A binding site that mixes charged side chains, nonpolar patches and exposed backbone poses a problem of compensation: each polar group that a binder buries gives up water and needs a partner in return. The STAS domain-containing protein from an unclassified Rhodococcus presented such a site, spread over helices, loops and strands, to an antibody Fv. All structures and binding outcomes described here came from a model, and none was measured.

Target sequence: MTSHTPSTDQLPISFTIDAPVTGSPTLTVHGDVDLVTAFEFETALRHRLAVSALVLDLGGVEFFSSAGVTAIENALAESPHAIDSVIAPSMRVRRTLGVLELDRLVPITVGE

Starting Fv: VH: EVQLVESGGGLVQPGGSLRLSCAASGFDLDDYSVHWVRQAPGKGLEWVASINPFLGRTSYADSVKGRFTISADTSKNTAYLQMNSLRAEDTAVYYCARQELLYLDYWGQGTLVTVSS VL: DIQMTQSPSSLSASVGDRVTITCRASQSIIKVVAWYQQKPGKAPKLLIYSTSTLQSGVPSRFSGSRSGTDFTLTISSLQPEDFATYYCQQRDGYLFTFGQGTKVEIK

Predicted starting complex, target first:
Amino acid sequence: MTSHTPSTDQLPISFTIDAPVTGSPTLTVHGDVDLVTAFEFETALRHRLAVSALVLDLGGVEFFSSAGVTAIENALAESPHAIDSVIAPSMRVRRTLGVLELDRLVPITVGE
Amino acid sequence: EVQLVESGGGLVQPGGSLRLSCAASGFDLDDYSVHWVRQAPGKGLEWVASINPFLGRTSYADSVKGRFTISADTSKNTAYLQMNSLRAEDTAVYYCARQELLYLDYWGQGTLVTVSS
Amino acid sequence: DIQMTQSPSSLSASVGDRVTITCRASQSIIKVVAWYQQKPGKAPKLLIYSTSTLQSGVPSRFSGSRSGTDFTLTISSLQPEDFATYYCQQRDGYLFTFGQGTKVEIK
């Protein structure tokens, strides 16, 4: 075993943050958002939204359930900041997010 | 340059119908929600309706639900507002506007609708 | 439903005055507002988005801020071209809501 093995190999979800000089940081989600991962997803959102607004990047997410929408709603309700946009380049994911009415809470974009 | 040009306004009797057009240029209508916002003479801004053409999502103010229908023809880069069962209180300048994030960043110049017997 | 209460409904001020316009939103998941300027006979123009960010080309004398559910537009030194009506706007779900407007008159 090497010291560089990512600890997230055992976790179904992980996050990275890119904080530009100007504008809102981007929180990138790695893994799927479902009932198993929703608590950790909500916790990450609450932590970041306590500090600043953010862009949520779902470009690498293949599955996003209603538990994810609930997590976003809960985090926004208790936080002083908003999510500026959700990046969802996949048409399949965008269609699913539309059915789940995520666009009620945040704008959804393809990115770029 | 981003532009929105409204047309189709005019004088109509109560109970009548009118269709407004919002021709967009400088951006693809597929990529943005478009809104209709109206302003009665001497009054403030009142949001009327929105469409997200990609998701097919439409939303309406309570004051127009069941009477107005927003639509888009993305092949013509044009949004529409079909107004039926018009009432005197629908008299206003009707603006179309593009949504960027949570805000309306570009507005047309408006088209006047007068509902009068 | 979300309500935006904007105050004052009108004001008169002298060139150079500091002007403050307040918009109170009901509690919402979406905690940002936009401010629009409308001059007579013209379409509204976006001034400030995301509560405090100036739109391109907007003079730096304009600023926006938030304290709780109160949102404030400030003009630090009023100029003659600032005669206009100002509107705040918030989103709740799919609905957009505008404040009633504040007419700024210059003496």

HC and LC mark residues of the binder's heavy and light chains, numbered sequentially along each chain, and unmarked residues belong to the target. Each trial altered the reference, the best design up to that point, and was compared with it.

## Trial 1: HC 57 and LC 29

Threonine in place of HC Arg57 came with tyrosine in place of LC Ile29. The arginine, in CDR-H2, had formed a salt bridge with Asp103 and a hydrogen bond to the Gly98 backbone. The isoleucine, in CDR-L1, had rested against Glu73 and Leu76.

The pair was predicted to destabilize the complex severely, and no reliable pose emerged. Losing the salt bridge was a plausible cause, but the replacements were not separated.

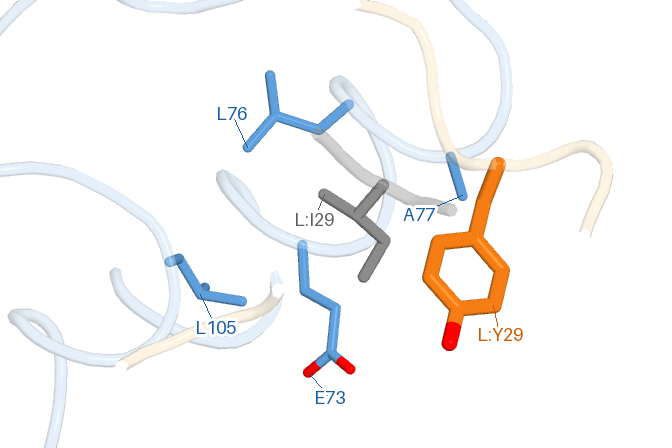
Tyrosine in place of LC Ile29, overlaid on the earlier pose near Glu73 and Leu76, with the old side chain gray, the new one orange and target residues blue. Throughout, dashed lines are the polar contacts of just the one model drawn; the text counts only contacts that most of the models share.

## Trial 2: LC 94

Asparagine was put in place of LC Tyr94, a CDR-L3 residue that had hydrogen-bonded to Asp103 and lain against both Asp103 and Arg104.

The variant was a far poorer predicted binder and could not be placed with confidence. Asparagine can form hydrogen bonds, but probably lacked the ring's reach and surface.

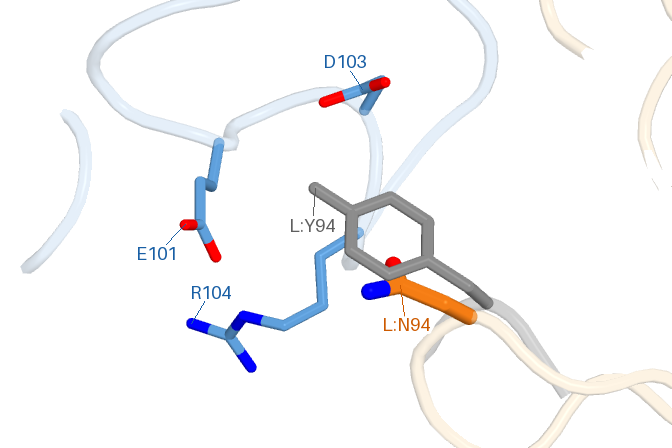
Asparagine in place of LC Tyr94, overlaid on the earlier pose near Asp103 and Arg104.

## Trial 3: LC 32

This trial used glutamine in place of LC Val32, which had only grazed Ala82 from CDR-L1.

The modelled interface improved, and the variant became the reference. Glutamine settled against Ala82 and hydrogen-bonded to Asp84, although LC Ile29 lost touch with Glu73 and Leu76. A longer side chain ending in an amide apparently suited this loop, where a methyl group sat near a carboxylate.

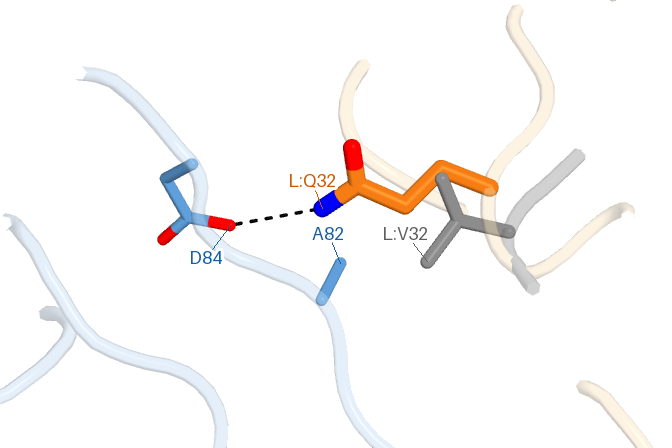
Glutamine in place of LC Val32, with Ala82 and Asp84.

## Trial 4: LC 93

Alanine went in place of LC Gly93, which had made marginal contact with Arg104 from CDR-L3.

Predicted binding was essentially unchanged, and glycine was kept. The added methyl group leaned on Arg104, but so small a contact seemed to contribute little.

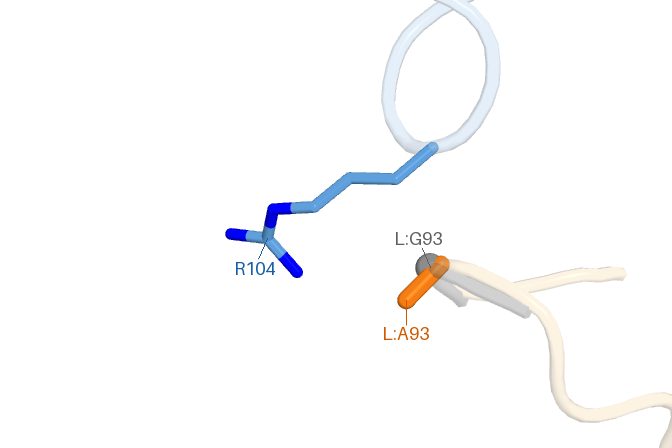
Alanine in place of LC Gly93, beside Arg104.

## Trial 5: LC 31

The replacement was asparagine in place of LC Lys31. From CDR-L1, the lysine had hydrogen-bonded to the backbone of Leu76 and Ser79 and run alongside Pro80, His81 and Ala82.

This variant underperformed in silico. Asparagine held no lasting contact, and the bond between LC Gln32 and Asp84 also disappeared. Lysine's long, flexible chain was probably needed to deliver a donor to backbone carbonyls where the helix gave way to a loop.

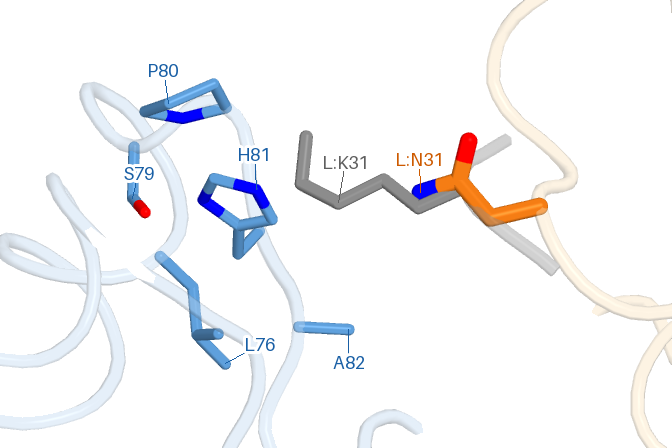
Asparagine in place of LC Lys31, with Leu76, Ser79, Pro80, His81 and Ala82.

## Trial 6: HC 102 and LC 31

Tyrosine was introduced in place of both HC Leu102 and LC Lys31. The leucine, in CDR-H3, had touched Pro107, while the lysine had gripped the backbone of Leu76 and Ser79.

Together they were predicted to diminish binding, and neither was kept. HC Tyr102 hydrogen-bonded to the Ile83 backbone and contacted Ile83, Asp84, Val106 and Pro107, whereas LC Tyr31 touched only Ala82. Given trial 5, the missing lysine bonds may have outweighed the added heavy-chain contacts.

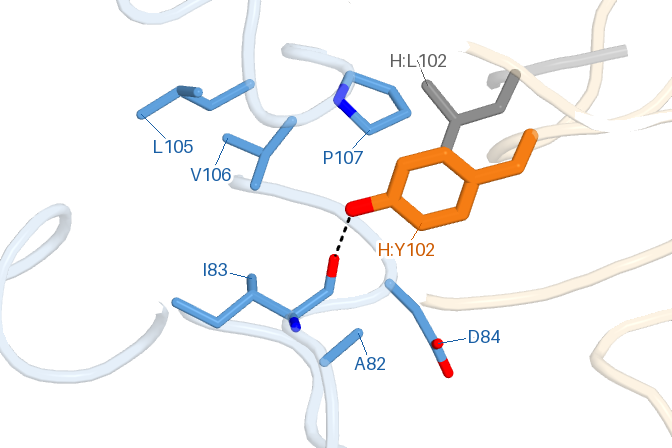
Tyrosine in place of HC Leu102, with Ile83, Asp84, Val106 and Pro107.

## Trial 7: HC 55

Isoleucine stood in place of HC Leu55, a CDR-H2 residue that had lain against the helix at Gly98.

The modelled interface deteriorated. Isoleucine still touched Gly98, so the contacts did not explain the result. Branching nearer the backbone may have fitted less well.

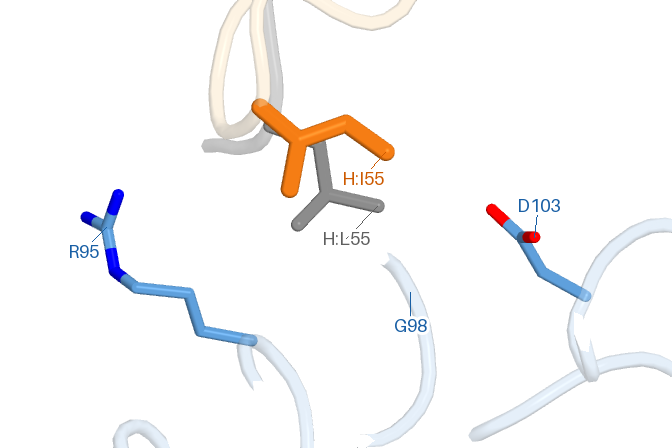
Isoleucine in place of HC Leu55, with Arg95, Gly98 and Asp103.

## Trial 8: HC 101

In CDR-H3, isoleucine was tried in place of HC Leu101, which in the reference had rested on Pro107.

The result was a poorer predicted binder, so leucine stayed. Isoleucine met Asp84 instead, perhaps exchanging a compatible nonpolar neighbor for a charged one without adding surface.

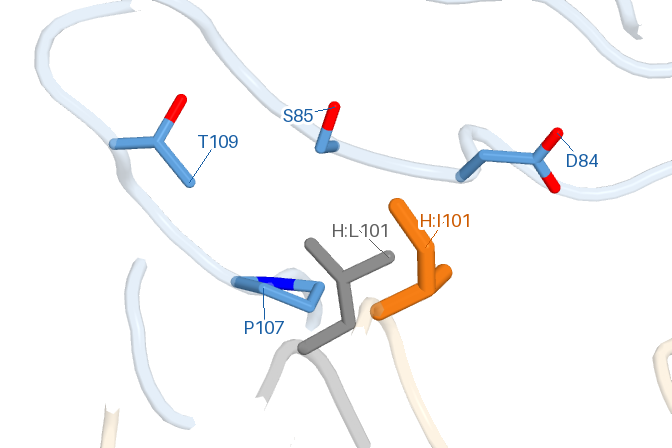
Isoleucine in place of HC Leu101, with Asp84, Ser85 and Pro107.

## Trial 9: HC 55 and LC 94

Glutamine in place of HC Leu55 accompanied tryptophan in place of LC Tyr94. The leucine had covered Gly98, and the tyrosine had bonded to Asp103 and contacted Arg104.

The combination underperformed badly in silico, leaving no trustworthy pose. Tryptophan lacked the tyrosine hydroxyl and glutamine made a nonpolar contact polar, so either could have been responsible.

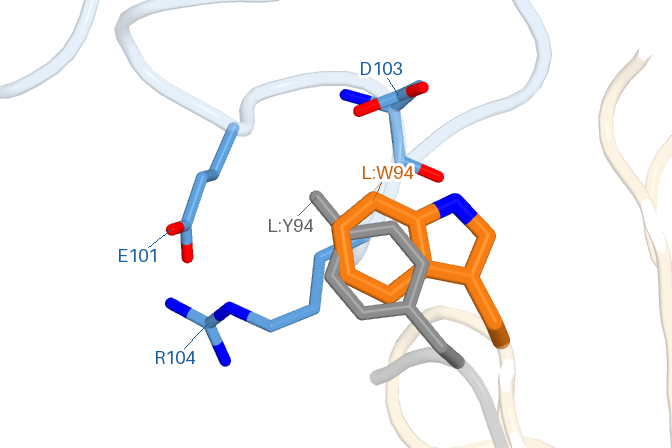
Tryptophan in place of LC Tyr94, near Glu101, Asp103 and Arg104.

## Trial 10: HC 57

Tyrosine was put in place of HC Arg57, the partner of the Asp103 carboxylate and the Gly98 backbone.

A large drop in binding was predicted, and the pose became uncertain. A neutral ring could not form the salt bridge. With trial 1, this suggested that the site needed arginine's charge and hydrogen-bond donors here.

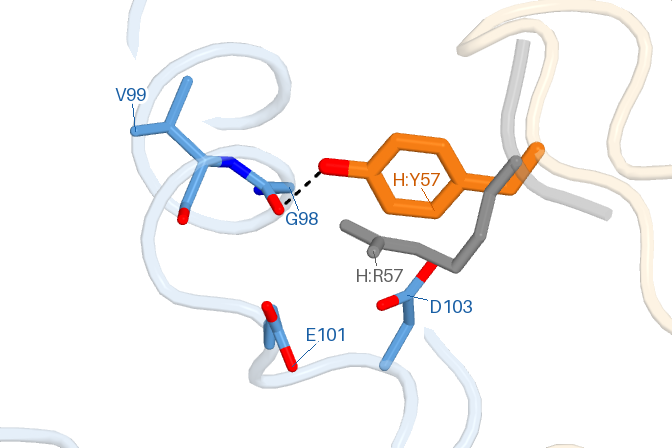
Tyrosine in place of HC Arg57, near Gly98, Glu101 and Asp103.

## Trial 11: HC 55

This trial placed lysine in place of HC Leu55, the side chain lying over Gly98.

It was predicted to destabilize the complex greatly, with no dependable pose. Despite the nearby Asp103, a positive charge may have been costly to bury against the helix, close to Arg95 and HC Arg57.

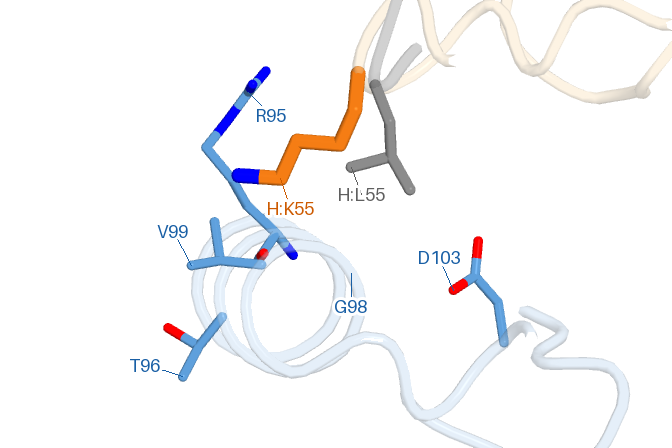
Lysine in place of HC Leu55, overlaid on the earlier pose near Arg95, Gly98 and Asp103.

## Trial 12: LC 32

Isoleucine went in place of LC Gln32, which had contacted Ala82 and hydrogen-bonded to Asp84.

The modelled interface deteriorated sharply, and the binder had no convincing placement. Like the original valine, isoleucine offered Asp84 no donor, and its extra bulk may have made the mismatch harder to accommodate.

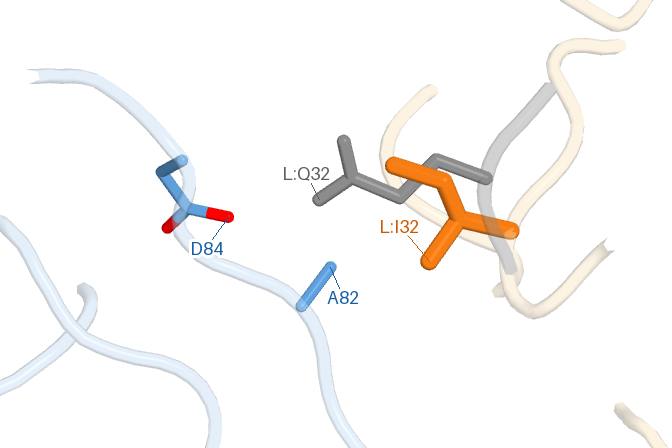
Isoleucine in place of LC Gln32, near Ala82 and Asp84.

## Trial 13: HC 102

Asparagine was tried in place of HC Leu102, whose contact had been Pro107.

The variant outperformed the reference in silico and succeeded it. Asparagine likewise rested on Pro107, leaving the gain unexplained by contacts. A side chain with a polar group may have been more comfortable near Asp84.

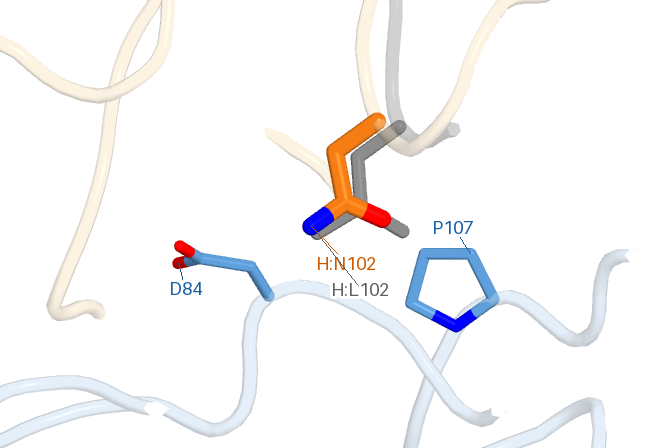
Asparagine in place of HC Leu102, with Asp84 and Pro107.

## Trial 14: LC 94

The replacement was histidine in place of LC Tyr94, which had hydrogen-bonded to Asp103 while lying against it and Arg104.

Histidine was predicted to diminish binding and was not retained. It preserved the packing but lost the hydrogen bond. Since asparagine had fared worse still, both a ring and a well-placed hydroxyl appeared to matter.

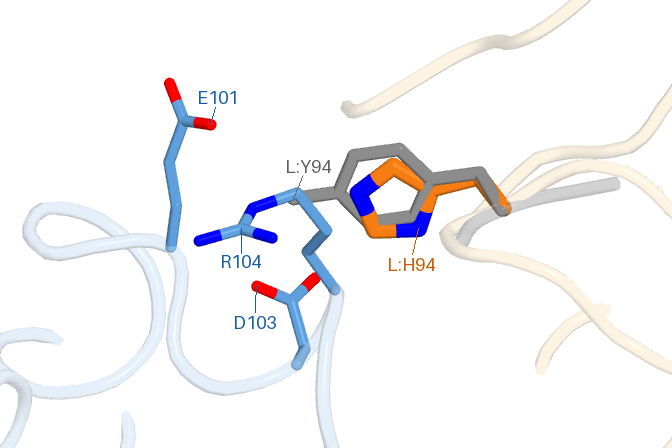
Histidine in place of LC Tyr94, with Asp103 and Arg104.

## Trial 15: HC 55 and HC 56

Tyrosine in place of HC Leu55 was combined with aspartate in place of HC Gly56. In this reference, the leucine had touched Gly98 and Asp103, and the glycine had no persistent contact.

The pair was predicted to boost binding and was carried forward. Tyrosine kept leucine's contacts, extended to Arg94 and Ile108, and hydrogen-bonded to the Arg94 backbone. Aspartate stayed clear of the target. A flat ring with a polar tip seemed to suit this helix, although an indirect contribution from aspartate could not be excluded.

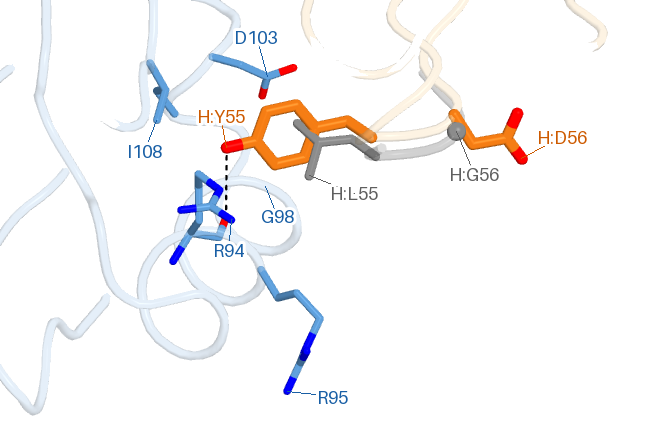
Tyrosine in place of HC Leu55 and aspartate in place of HC Gly56, with Arg94, Gly98, Asp103 and Ile108.

## Trial 16: HC 101 and HC 102

Tryptophan in place of HC Leu101 came with tyrosine in place of HC Asn102. Both old residues had rested on Pro107.

The double replacement was predicted to stabilize the complex and became the reference. Tryptophan covered Asp84 and the strand residues Val55 and Ser85. Tyrosine hydrogen-bonded to the Ile83 backbone and contacted Asp84 and Pro107. Elsewhere, Arg94 gained a salt bridge with HC Asp31 and a hydrogen bond with the HC Asp30 backbone. Broader aromatic coverage probably helped, but neither ring could be credited alone. Unlike in trial 6, HC Tyr102 was accompanied by LC Lys31.

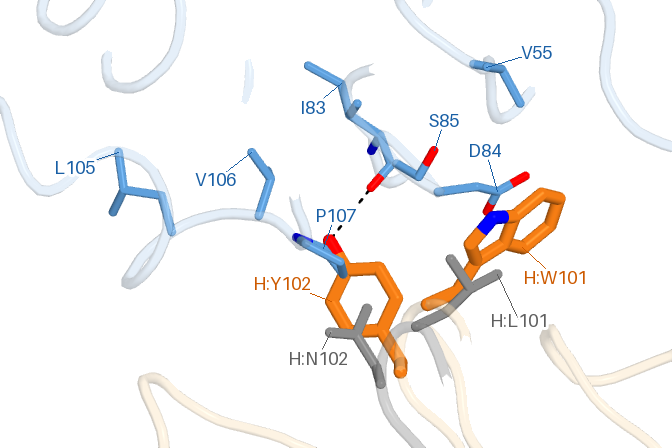
Tryptophan in place of HC Leu101 and tyrosine in place of HC Asn102, with Val55, Ile83, Asp84, Ser85 and Pro107.

## The resulting complex

The design from trial 16 was the best overall, a far better predicted binder than the start, with a confidently modelled interface. It carried LC Gln32 and HC Tyr55, Asp56, Trp101 and Tyr102.

Final Fv: VH: EVQLVESGGGLVQPGGSLRLSCAASGFDLDDYSVHWVRQAPGKGLEWVASINPFYDRTSYADSVKGRFTISADTSKNTAYLQMNSLRAEDTAVYYCARQEWYYLDYWGQGTLVTVSS VL: DIQMTQSPSSLSASVGDRVTITCRASQSIIKQVAWYQQKPGKAPKLLIYSTSTLQSGVPSRFSGSRSGTDFTLTISSLQPEDFATYYCQQRDGYLFTFGQGTKVEIK

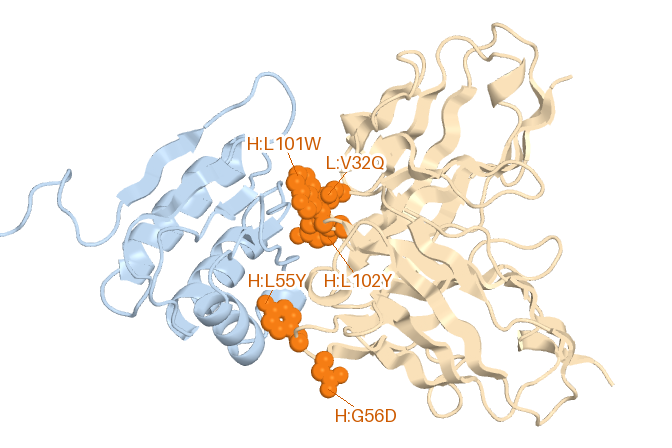
The final complex, with the target pale blue, the binder pale orange and side chains that differ from the start as orange spheres.

## What the predictions favored

The predictions favored surrounding Asp103 with arginine at HC 57 for its charge and tyrosine at LC 94 for a ring and hydroxyl. Along the target's 76–84 segment, they favored long donors: lysine at LC 31 for the backbone and glutamine at LC 32 for Asp84. LC Arg66 and Arg91 also bonded to target backbone, and HC Phe54 covered Met91, Arg94 and Arg95, but these positions were never varied.

Aromatic side chains were favored at HC 55 against the helix and at HC 101 and 102 across the strands and loops, though each was adopted as part of a pair. The models argued against removing the partners of Asp103, shortening LC 31, putting a branched hydrocarbon at LC 32, placing lysine at HC 55, or treating isoleucine as equivalent to leucine at HC 55 and 101.